# Changing a minibinder against TsaB, side chain by side chain

The target is TsaB, the dimerization subunit of the tRNA threonylcarbamoyltransferase complex, from a Verrucomicrobiota bacterium.

Target sequence: MNRLIIENSGATGTLVVAKDGVIMLDQYFRGAAELAVCVEAVTESAGKPDEIIVGIGPGSYTGLRVAVATVLGMKLALGCRAFGCPSVLGYPGLNYVVIGDARRGTLFLADIRNGVMSDLPRLIPREEVLQQVGKIDTQQLFVTSRIAELSEAEVLIPEARWLVHRESSYTESIEPIYLKEPHITKPMDR

Starting minibinder, 64 residues: MTKEEEYQWKLMPLFIKYLDKILQVAKDSDDDDDDDDDVDRQIQRILREFKPDVERERRKYEKQ

Co-folded model of the target and the binder:
């Protein structure tokens, strides 16, 4: 089983080639141009992958869309199977919280238990981050980039190498995870 | 190399052209959230244009 894994939701992208679950290649790339070069080089040297796993976020919208578009093109041209995997699983360990920058003064928060998302990632206002983290009993906290309120958190980007063995969380859809504001309900007059 | 594998490698130049177009969309975009739908539309248009090129090459393989 030749598998290509692409994760590009963070500031730097990573690409892994795994054969029968063993990592054969692990590379960083920055931006769409380097991703294209990496994909071309891997395809020429290792042949077409049997499966492609793409990180589907949350994270950088441009990075995610480029990665997904690359995978869609490979699927169409090369006949590879393609699966999504939540990017928040791209971290070492089985029990942790990851918090990252979303947009317009918000952060996303994901709670990982036993190697899977316990719930969908949620958006929180930046000013609420200490309160929200305080509600969660976690042994490990990652941030995708420095967050001043969370100076004790380890700064780590999600990486493709951690997605290799997350097969139980692979999805048929490769559409990126869309984050919504929590509990916005608009009951209409009945 | 199988016939199917040989055909798929003939598609590589078309795939590279496709990646160049995706790269251009990424270079032209910014991180303004209000433009997300435009980037998605451009990518979908590029994909729709790419499909006929792939199908045309597949027909050549099928007619062999």
């Amino acid at each position: 089983m030749n598998r290509l894994i692409i994760e590009n939701s963070g500031a730097t992208g990573t690409l892994v080639v795994a054969k029968d679950g063993v990592i054969m290649l692990d590379q960083y790339f920055r931006g769409a141009a380097e991703l294209a070069v990496c994909v071309e080089a891997v395809t020429e040297s290792a042949g077409k992958p049997d499966e492609i796993i793409v990180g589907i976020g949350p994270g950088s919208y441009t990075g995610l869309r480029v990665a997904v578009a690359t995978v869609l093109g490979m699927k169409l041209a090369l006949g590879c199977r393609a699966f999504g995997c939540p990017s928040v699983l791209g971290y070492p360990g089985l029990n942790y919280v990851v918090i990252g920058d979303a947009r317009r003064g918000t952060l996303f928060l994901a709670d990982i238990r036993n190697g899977v998302m316990s719930d969908l990632p949620r958006l929180i206002p930046r000013e609420e981050v200490l309160q929200q983290v305080g509600k969660i009993d976690t042994q490990q906290l990652f941030v995708t980039s420095r967050i001043a309120e969370l100076s004790e958190a380890e700064v780590l980007i999600p990486e493709a190498r951690w997605l290799v063995h997350r097969e139980s969380s692979y999805t048929e859809s490769i559409e990126p995870i869309y984050l919504k504001e929590p509990h916005i309900t608009k009951p209409m007059d009945r | 190399m199988t016939k199917e594998e040989e055909y798929q490698w003939k598609l590589m130049p078309l795939f590279i052209k496709y990646l160049d177009k995706i790269l251009q969309v990424a270079k032209d975009s910014d991180d303004d959230d209000d433009d997300d739908d435009d980037v998605d539309r451009q990518i979908q248009r590029i994909l729709r244009e790419f499909k006929p090129d792939v199908e045309r090459e597949r027909r050549k393989y099928e007619k062999q």

The site is mostly helical. Target Ala69, Leu72, Gly73, Leu76 and Ala77 form a nonpolar surface, while target Ser60, Tyr61, Thr62, Arg65 and Arg103 offer hydrogen bonds and positive charge. The binder meets them with two helices joined by an aspartate-rich loop. Below, residues belong to the binder unless marked as the target's.

Every structure and outcome here comes from computer prediction rather than measurement.

## p.Asp33Glu/p.Asp34Ile/p.Phe50His/p.Glu62Leu

Do these changes make the complex less stable? Yes, it is predicted to be far less stable.

Originally, Phe50 rests against target Gly73 and Leu76, and Asp34 forms a salt bridge with target Arg104. Histidine is more polar than phenylalanine, and isoleucine cannot pair with a charge. Either could hurt, but the variant has no reliable modelled placement to inspect.

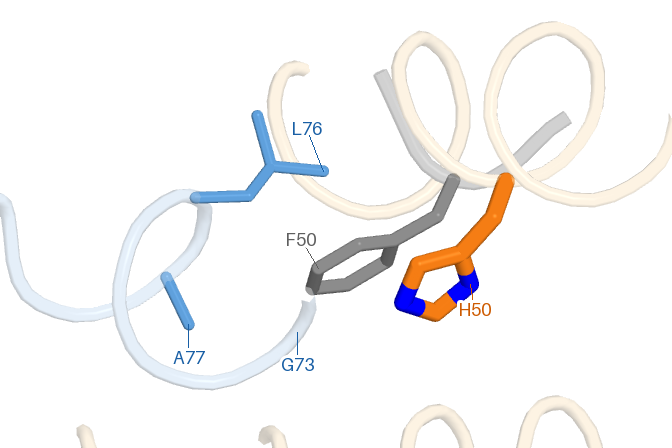
p.Phe50His beside target Gly73, Leu76 and Ala77, with the old side chain gray, the new one orange and target residues blue. Only one of the repeated predictions is pictured each time, with dashes for its possible hydrogen bonds; the description keeps to bonds found in a majority of the models.

## p.Gln8Asn/p.Phe15Asp/p.Ile16Asn/p.Asp36Glu

Could this set give the binder a tighter hold? No, the predicted hold is much looser.

Phe15 normally covers target Val39, Gly73, Met74 and Ala77, where burying an aspartate is probably costly. Shortening Gln8 may also forfeit its hydrogen bond to the backbone of target Leu78. Where the variant sits is uncertain, and no single change can be blamed.

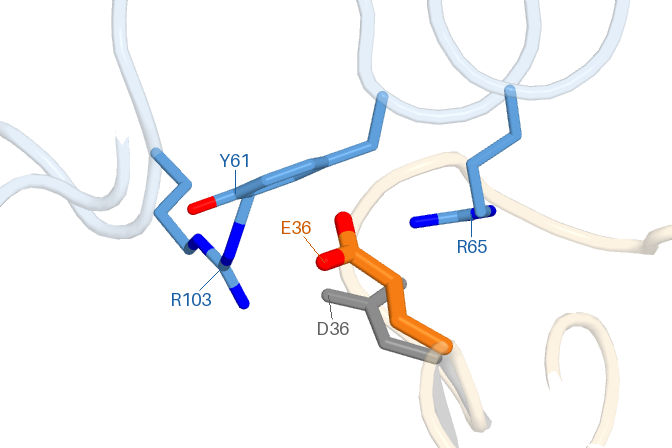
p.Asp36Glu, overlaid on the earlier pose, near target Tyr61, Arg65 and Arg103.

## p.Phe15Tyr/p.Tyr18Trp/p.Ser29Asp

Does this variant stick better? No, its computed binding is far worse.

Phe15 and Tyr18 both lie against target Gly73, and Tyr18 hydrogen-bonds to the backbone of target Ala69. The changes add a hydroxyl at a nonpolar contact and replace the hydrogen-bonding ring with a bulkier one. Both may fit poorly, though no dependable arrangement emerges to confirm it.

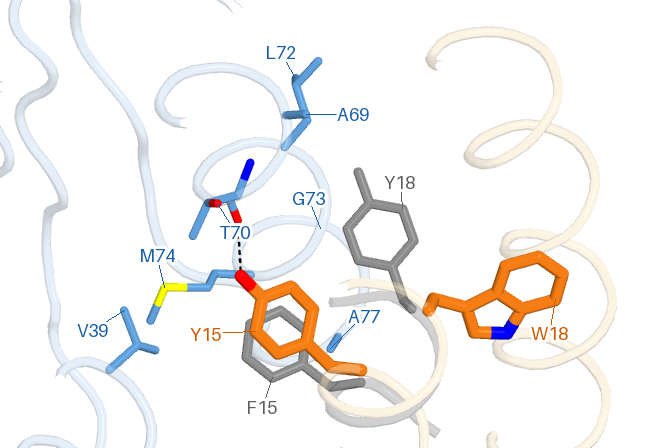
p.Phe15Tyr/p.Tyr18Trp with target Val39, Ala69, Gly73 and Met74.

## p.Leu11Glu/p.Leu23Tyr/p.Lys51Leu

Can you order this variant without worrying about losing binding? No, binding is expected to drop sharply.

Leu11 starts against target Ala77, and Leu23 against target Ala32 and Ala33. Alanine offers glutamate no charge partner, and tyrosine may be too large for its spot. These remain inferences, since the new contacts cannot be trusted.

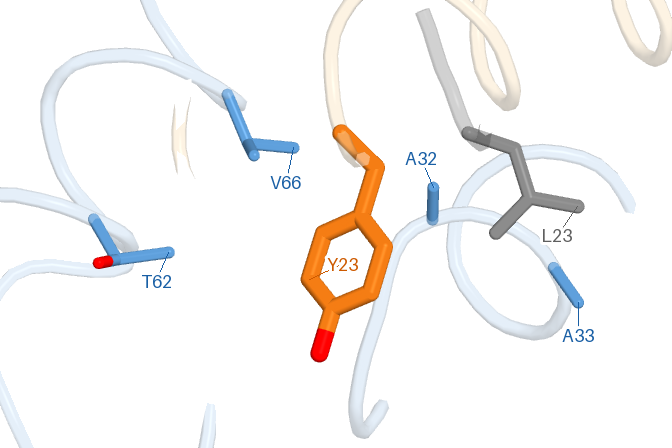
p.Leu23Tyr near target Ala32, Ala33, Thr62 and Val66.

## p.Met12Thr/p.Asp31Asn/p.Asp36Gln

Is this combination better, worse or a tie? Worse, according to the prediction.

Met12 touches target Thr43, while Asp36 touches target Tyr61 and pairs with target Arg103. Threonine has less reach, and the two amides remove negative charge near a basic patch. The variant finds no clear position, leaving the cause unresolved and the starting design still ahead.

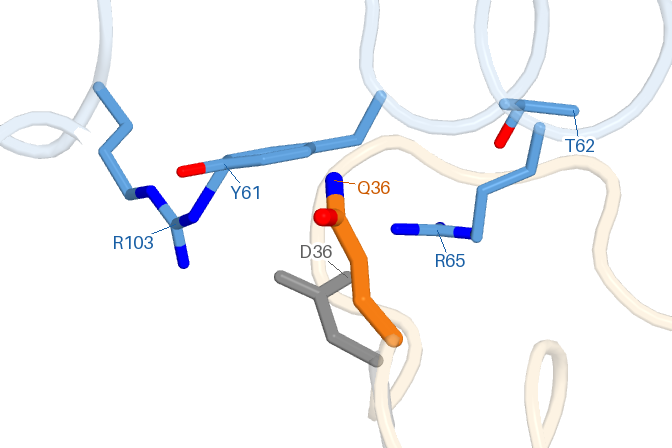
p.Asp36Gln, overlaid on the earlier pose, near target Tyr61, Arg65 and Arg103.

## p.Phe15Leu/p.Ile43Leu

Does this pair destabilize the association? No, the modelled association becomes more stable.

Leu15 gives up the ring's contact with target Val39 but keeps target Gly73, Met74 and Ala77. Leu43, like isoleucine, meets target Arg65 and Ala69. Elsewhere, Met12 reaches target Glu40, and Asp33 gains a salt bridge with target Arg104. Reshaping these side chains while keeping them hydrophobic may seat the helices better. Both changes carry forward into the best design so far.

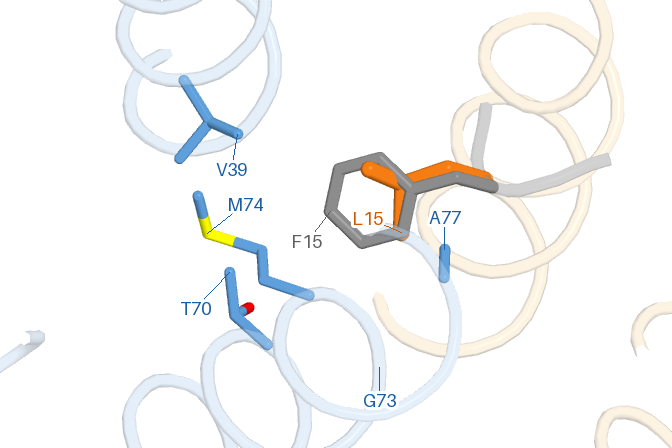
p.Phe15Leu with target Val39, Gly73, Met74 and Ala77.

## p.Leu11Ser/p.Leu15Glu/p.Ala26Ser/p.Leu43Ile

Could these changes tighten the grip? No, the computed grip is far weaker.

Leu11 and Leu15 together cover target Ala77. Serine and glutamate prefer water, so they probably undo that hydrophobic contact, although the variant cannot be placed with confidence. Position 43 simply returns to its starting residue.

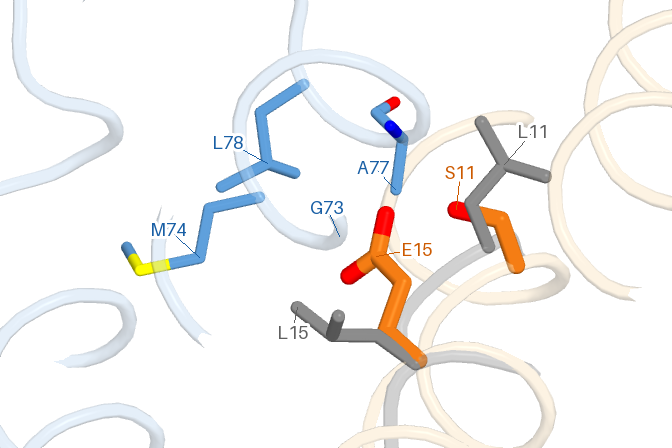
p.Leu11Ser/p.Leu15Glu, overlaid on the earlier pose, near target Gly73, Met74 and Ala77.

## p.Asp31Glu/p.Asp40Asn/p.Leu47Asp/p.Phe50Ser

Does this set help the binder stick? No, predicted binding is much worse.

Leu47 covers target Leu72 and Leu76, Phe50 covers target Gly73, Leu76 and Ala77, and Asp40 pairs with target Arg65. The second helix thus loses both nonpolar bulk and a matched charge, which may explain why no convincing bound arrangement appears.

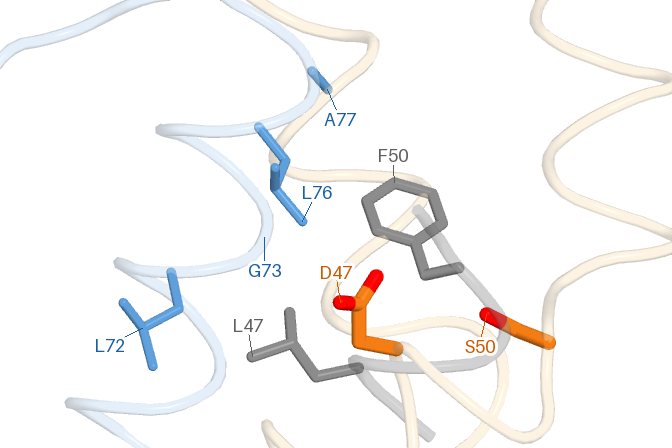
p.Leu47Asp/p.Phe50Ser, overlaid on the earlier pose, near target Leu72, Gly73 and Leu76.

## p.Phe50Ala/p.Val54Gly

Is this pair safe to order? No, a large loss of binding is predicted.

Alanine cannot span the surface Phe50 covers. Val54 only grazes target Leu76 and Ala77, but glycine can loosen a helix. The variant's placement is unreliable, so lost packing and added flexibility both remain plausible.

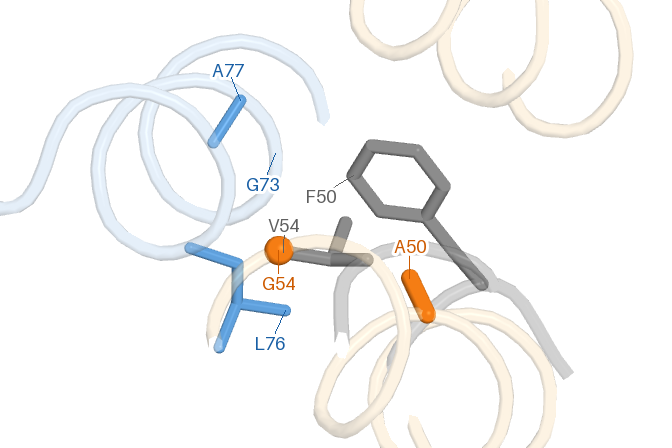
p.Phe50Ala/p.Val54Gly beside target Gly73, Leu76 and Ala77.

## p.Ile16Lys/p.Leu23Val/p.Asp36Asn

Better, worse or a tie for this trio? The prediction is better.

Lys16 keeps isoleucine's contact with target Glu40 and brings a complementary charge. The smaller Val23 still meets target Ala32 and Ala33. Asn36 loses the salt bridge to target Arg103 and only brushes target Tyr61, while Asp33 loses its bridge to target Arg104, so neither bridge appears essential. Lysine is a tempting explanation, but it is not tested alone. All three changes carry forward.

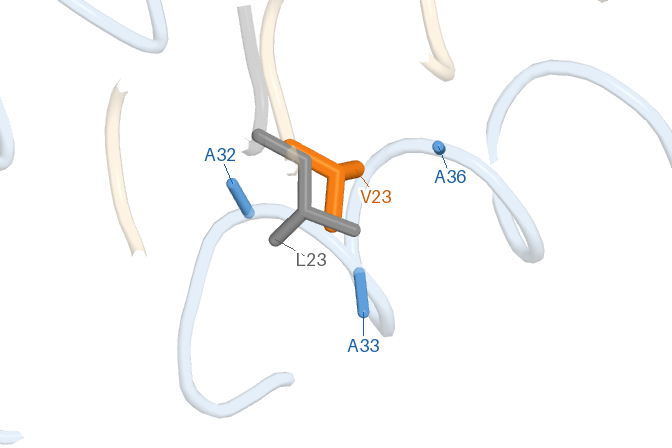
p.Leu23Val with target Ala32, Ala33 and Ala36.

## p.Ser29Lys/p.Val39Phe/p.Pro52Ala/p.Lys60Ile

Is the complex less stable with these changes? No, its predicted stability rises.

Val39 has no steady partner, whereas Phe39 reaches target Tyr61, Thr62 and Arg65. Lys29 settles against target Thr62, which serine only skims. Unchanged Asp31 gains hydrogen bonds to target Ser60 and Thr62, although Met12 leaves target Thr43 and Leu15 leaves target Met74.

Positions 52 and 60 make no lasting target contact before or after, but removing proline may steady the helix. The credit cannot be divided, and all four changes join the best design so far.

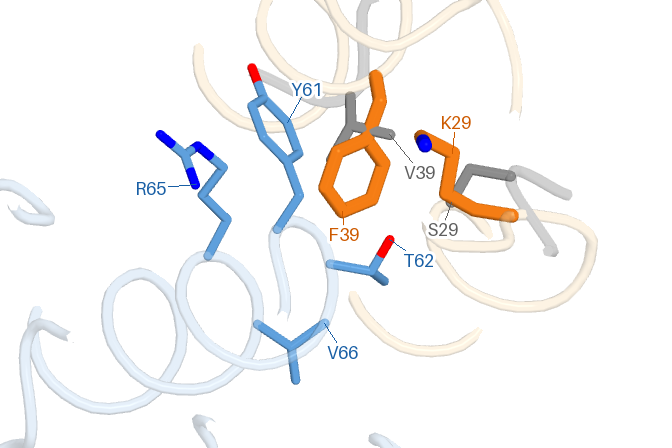
p.Ser29Lys/p.Val39Phe with target Tyr61, Thr62, Arg65 and Val66.

## p.Gln8Lys/p.Ile22Val/p.Asp33Glu

Could this variant hold on more tightly? No, the modelled hold stays similar.

Positions 8 and 33 have no steady target partner in either design. Val22 keeps target Ala69 but loses target Val66, and Asp31 sheds some hydrogen bonding. These losses seem tolerable, but the changes are not kept.

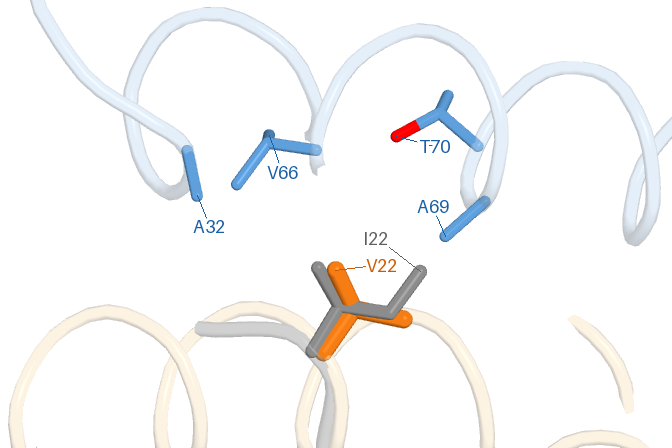
p.Ile22Val near target Ala32, Val66, Ala69 and Thr70.

## p.Lys29Arg/p.Asp31Gln/p.Phe39Val/p.Leu43Met

Does this combination stick better? No, it is predicted to bind worse.

Gln31 loses aspartate's hydrogen bonds to target Ser60, Thr62 and Arg103. Val39 loses the ring's contacts, and Arg29 only brushes target Thr62. Met43 keeps target Arg65 and adds target Val66, apparently too little to compensate.

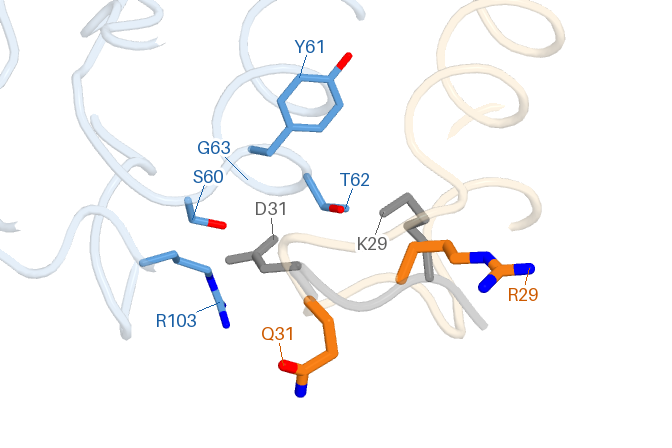
p.Lys29Arg/p.Asp31Gln with target Ser60, Tyr61, Thr62 and Arg103.

## p.Leu11Trp/p.Leu15Lys/p.Val23Ile

Can you order this one and expect to keep binding? No, computed binding drops.

Trp11 spreads from target Ala77 onto target Gly73, Met74 and Leu78. Lys15, however, leaves that patch for target Glu40, and Lys16 loses the salt bridge it makes there in the best design so far. Leu19 also loses target Thr70, while Ile23 keeps valine's partners. The lysines may compete, and tryptophan may be a poor stand-in for Leu15.

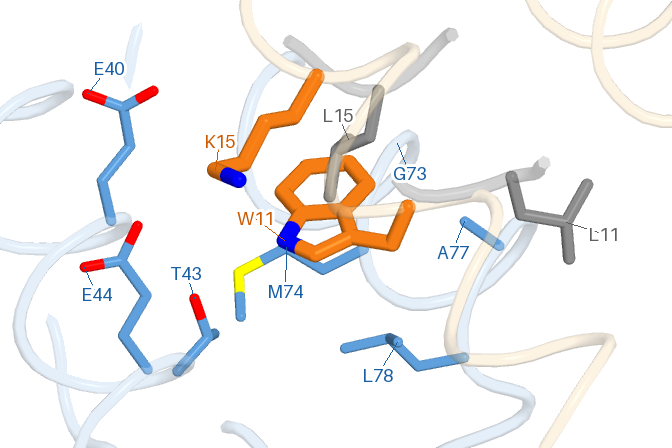
p.Leu11Trp/p.Leu15Lys with target Glu40, Gly73, Met74, Ala77 and Leu78.

## p.Tyr18Gln/p.Ala26Thr

Does this pair come out better, worse or tied? Its predicted binding is worse.

Gln18 hardly reaches target Ala69 and Gly73, losing tyrosine's packing and its hydrogen bond to the target backbone. Phe39 also slips off target Tyr61. Thr26 meets target Ala32 more fully than alanine does, but this and gains elsewhere seem not to replace the ring.

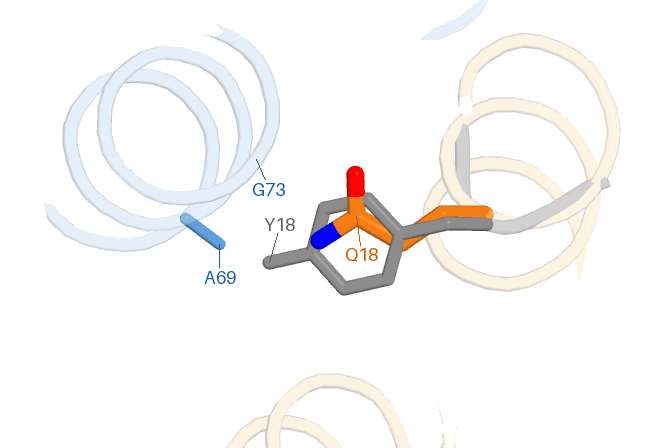
p.Tyr18Gln beside target Ala69 and Gly73.

## p.Glu6Ile/p.Ile22Val/p.Asp30Asn/p.Asp32Gly

Do these changes weaken the association? No, predicted stability is about the same.

Position 6 has no steady target contact, and Asp30 and Asp32 make only glancing ones, so their charges appear dispensable. Val22 again loses target Val66, and Asp31 loses its hydrogen bonds to target Ser60 and Thr62 without evident cost. The best design so far stays.

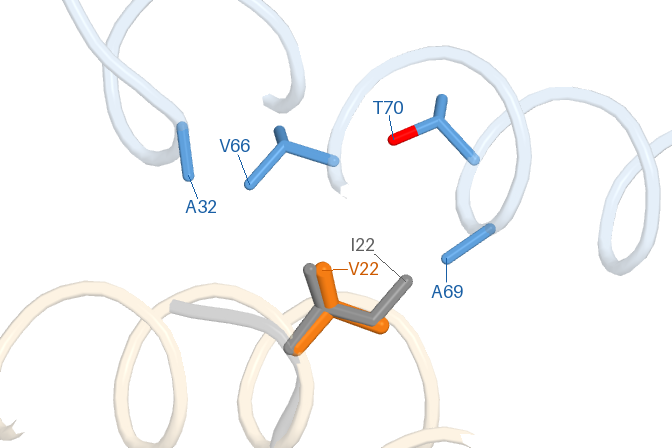
p.Ile22Val with target Ala32, Val66, Ala69 and Thr70.

## p.Ile22Val/p.Val25Ile

Could this pair strengthen the hold? No, the expected hold is much the same.

Val22 retains target Ala69 without reaching target Val66, and neither residue at position 25 steadily engages the target. Isoleucine's extra carbon at 22 seems to matter little. Neither change is kept.

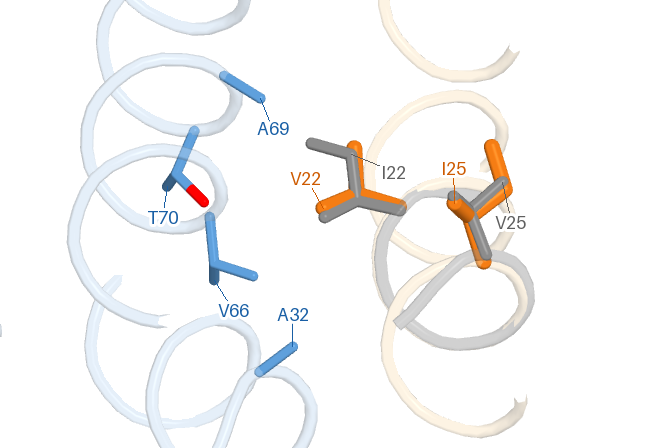
p.Ile22Val/p.Val25Ile near target Ala32, Val66, Ala69 and Thr70.

## The final design

The overall best carries p.Phe15Leu/p.Ile43Leu, p.Ile16Lys/p.Leu23Val/p.Asp36Asn and p.Ser29Lys/p.Val39Phe/p.Pro52Ala/p.Lys60Ile. It is predicted to bind far better than the starting design, with a confidently modelled interface.

Final sequence: MTKEEEYQWKLMPLLKKYLDKIVQVAKDKDDDDDDNDDFDRQLQRILREFKADVERERRIYEKQ

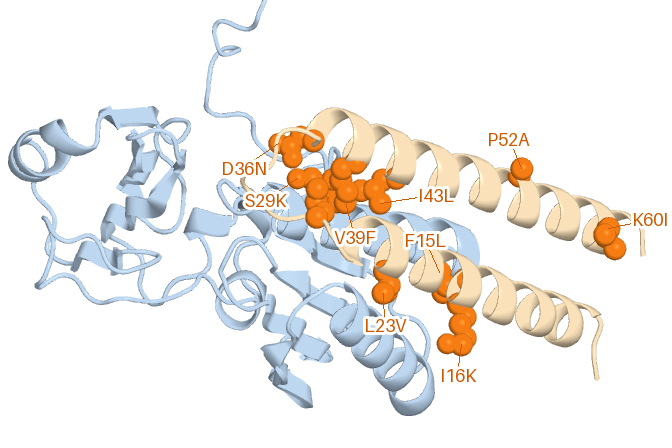
The final complex, with the target pale blue, the binder pale orange and side chains that differ from the start as orange spheres.

## What this target wants from a binder

The predictions favor hydrophobic side chains along the target helix running through Ala69 to Ala77: leucines at binder positions 11, 15, 19 and 47, phenylalanine at 50, and a tyrosine at 18 that also hydrogen-bonds to the target backbone. Position 22 accepts isoleucine or valine, and compact Val23 suits target Ala32 and Ala33.

Around that core, they favor Lys16 opposite target Glu40, Asp40 and Leu43 against target Arg65, and Phe39 across target Tyr61, Thr62 and Arg65. In the loop, Lys29 and Asp31 engage target Thr62, though individual hydrogen bonds there appear expendable.

They disfavor variants that put charged or polar residues at 11, 15, 47 or 50, or remove the rings at 18, 39 or 50. Because the changes come in groups, the firmest advice is the most repeated: keep positions 15 and 50 nonpolar and large enough to cover the surface around target Gly73.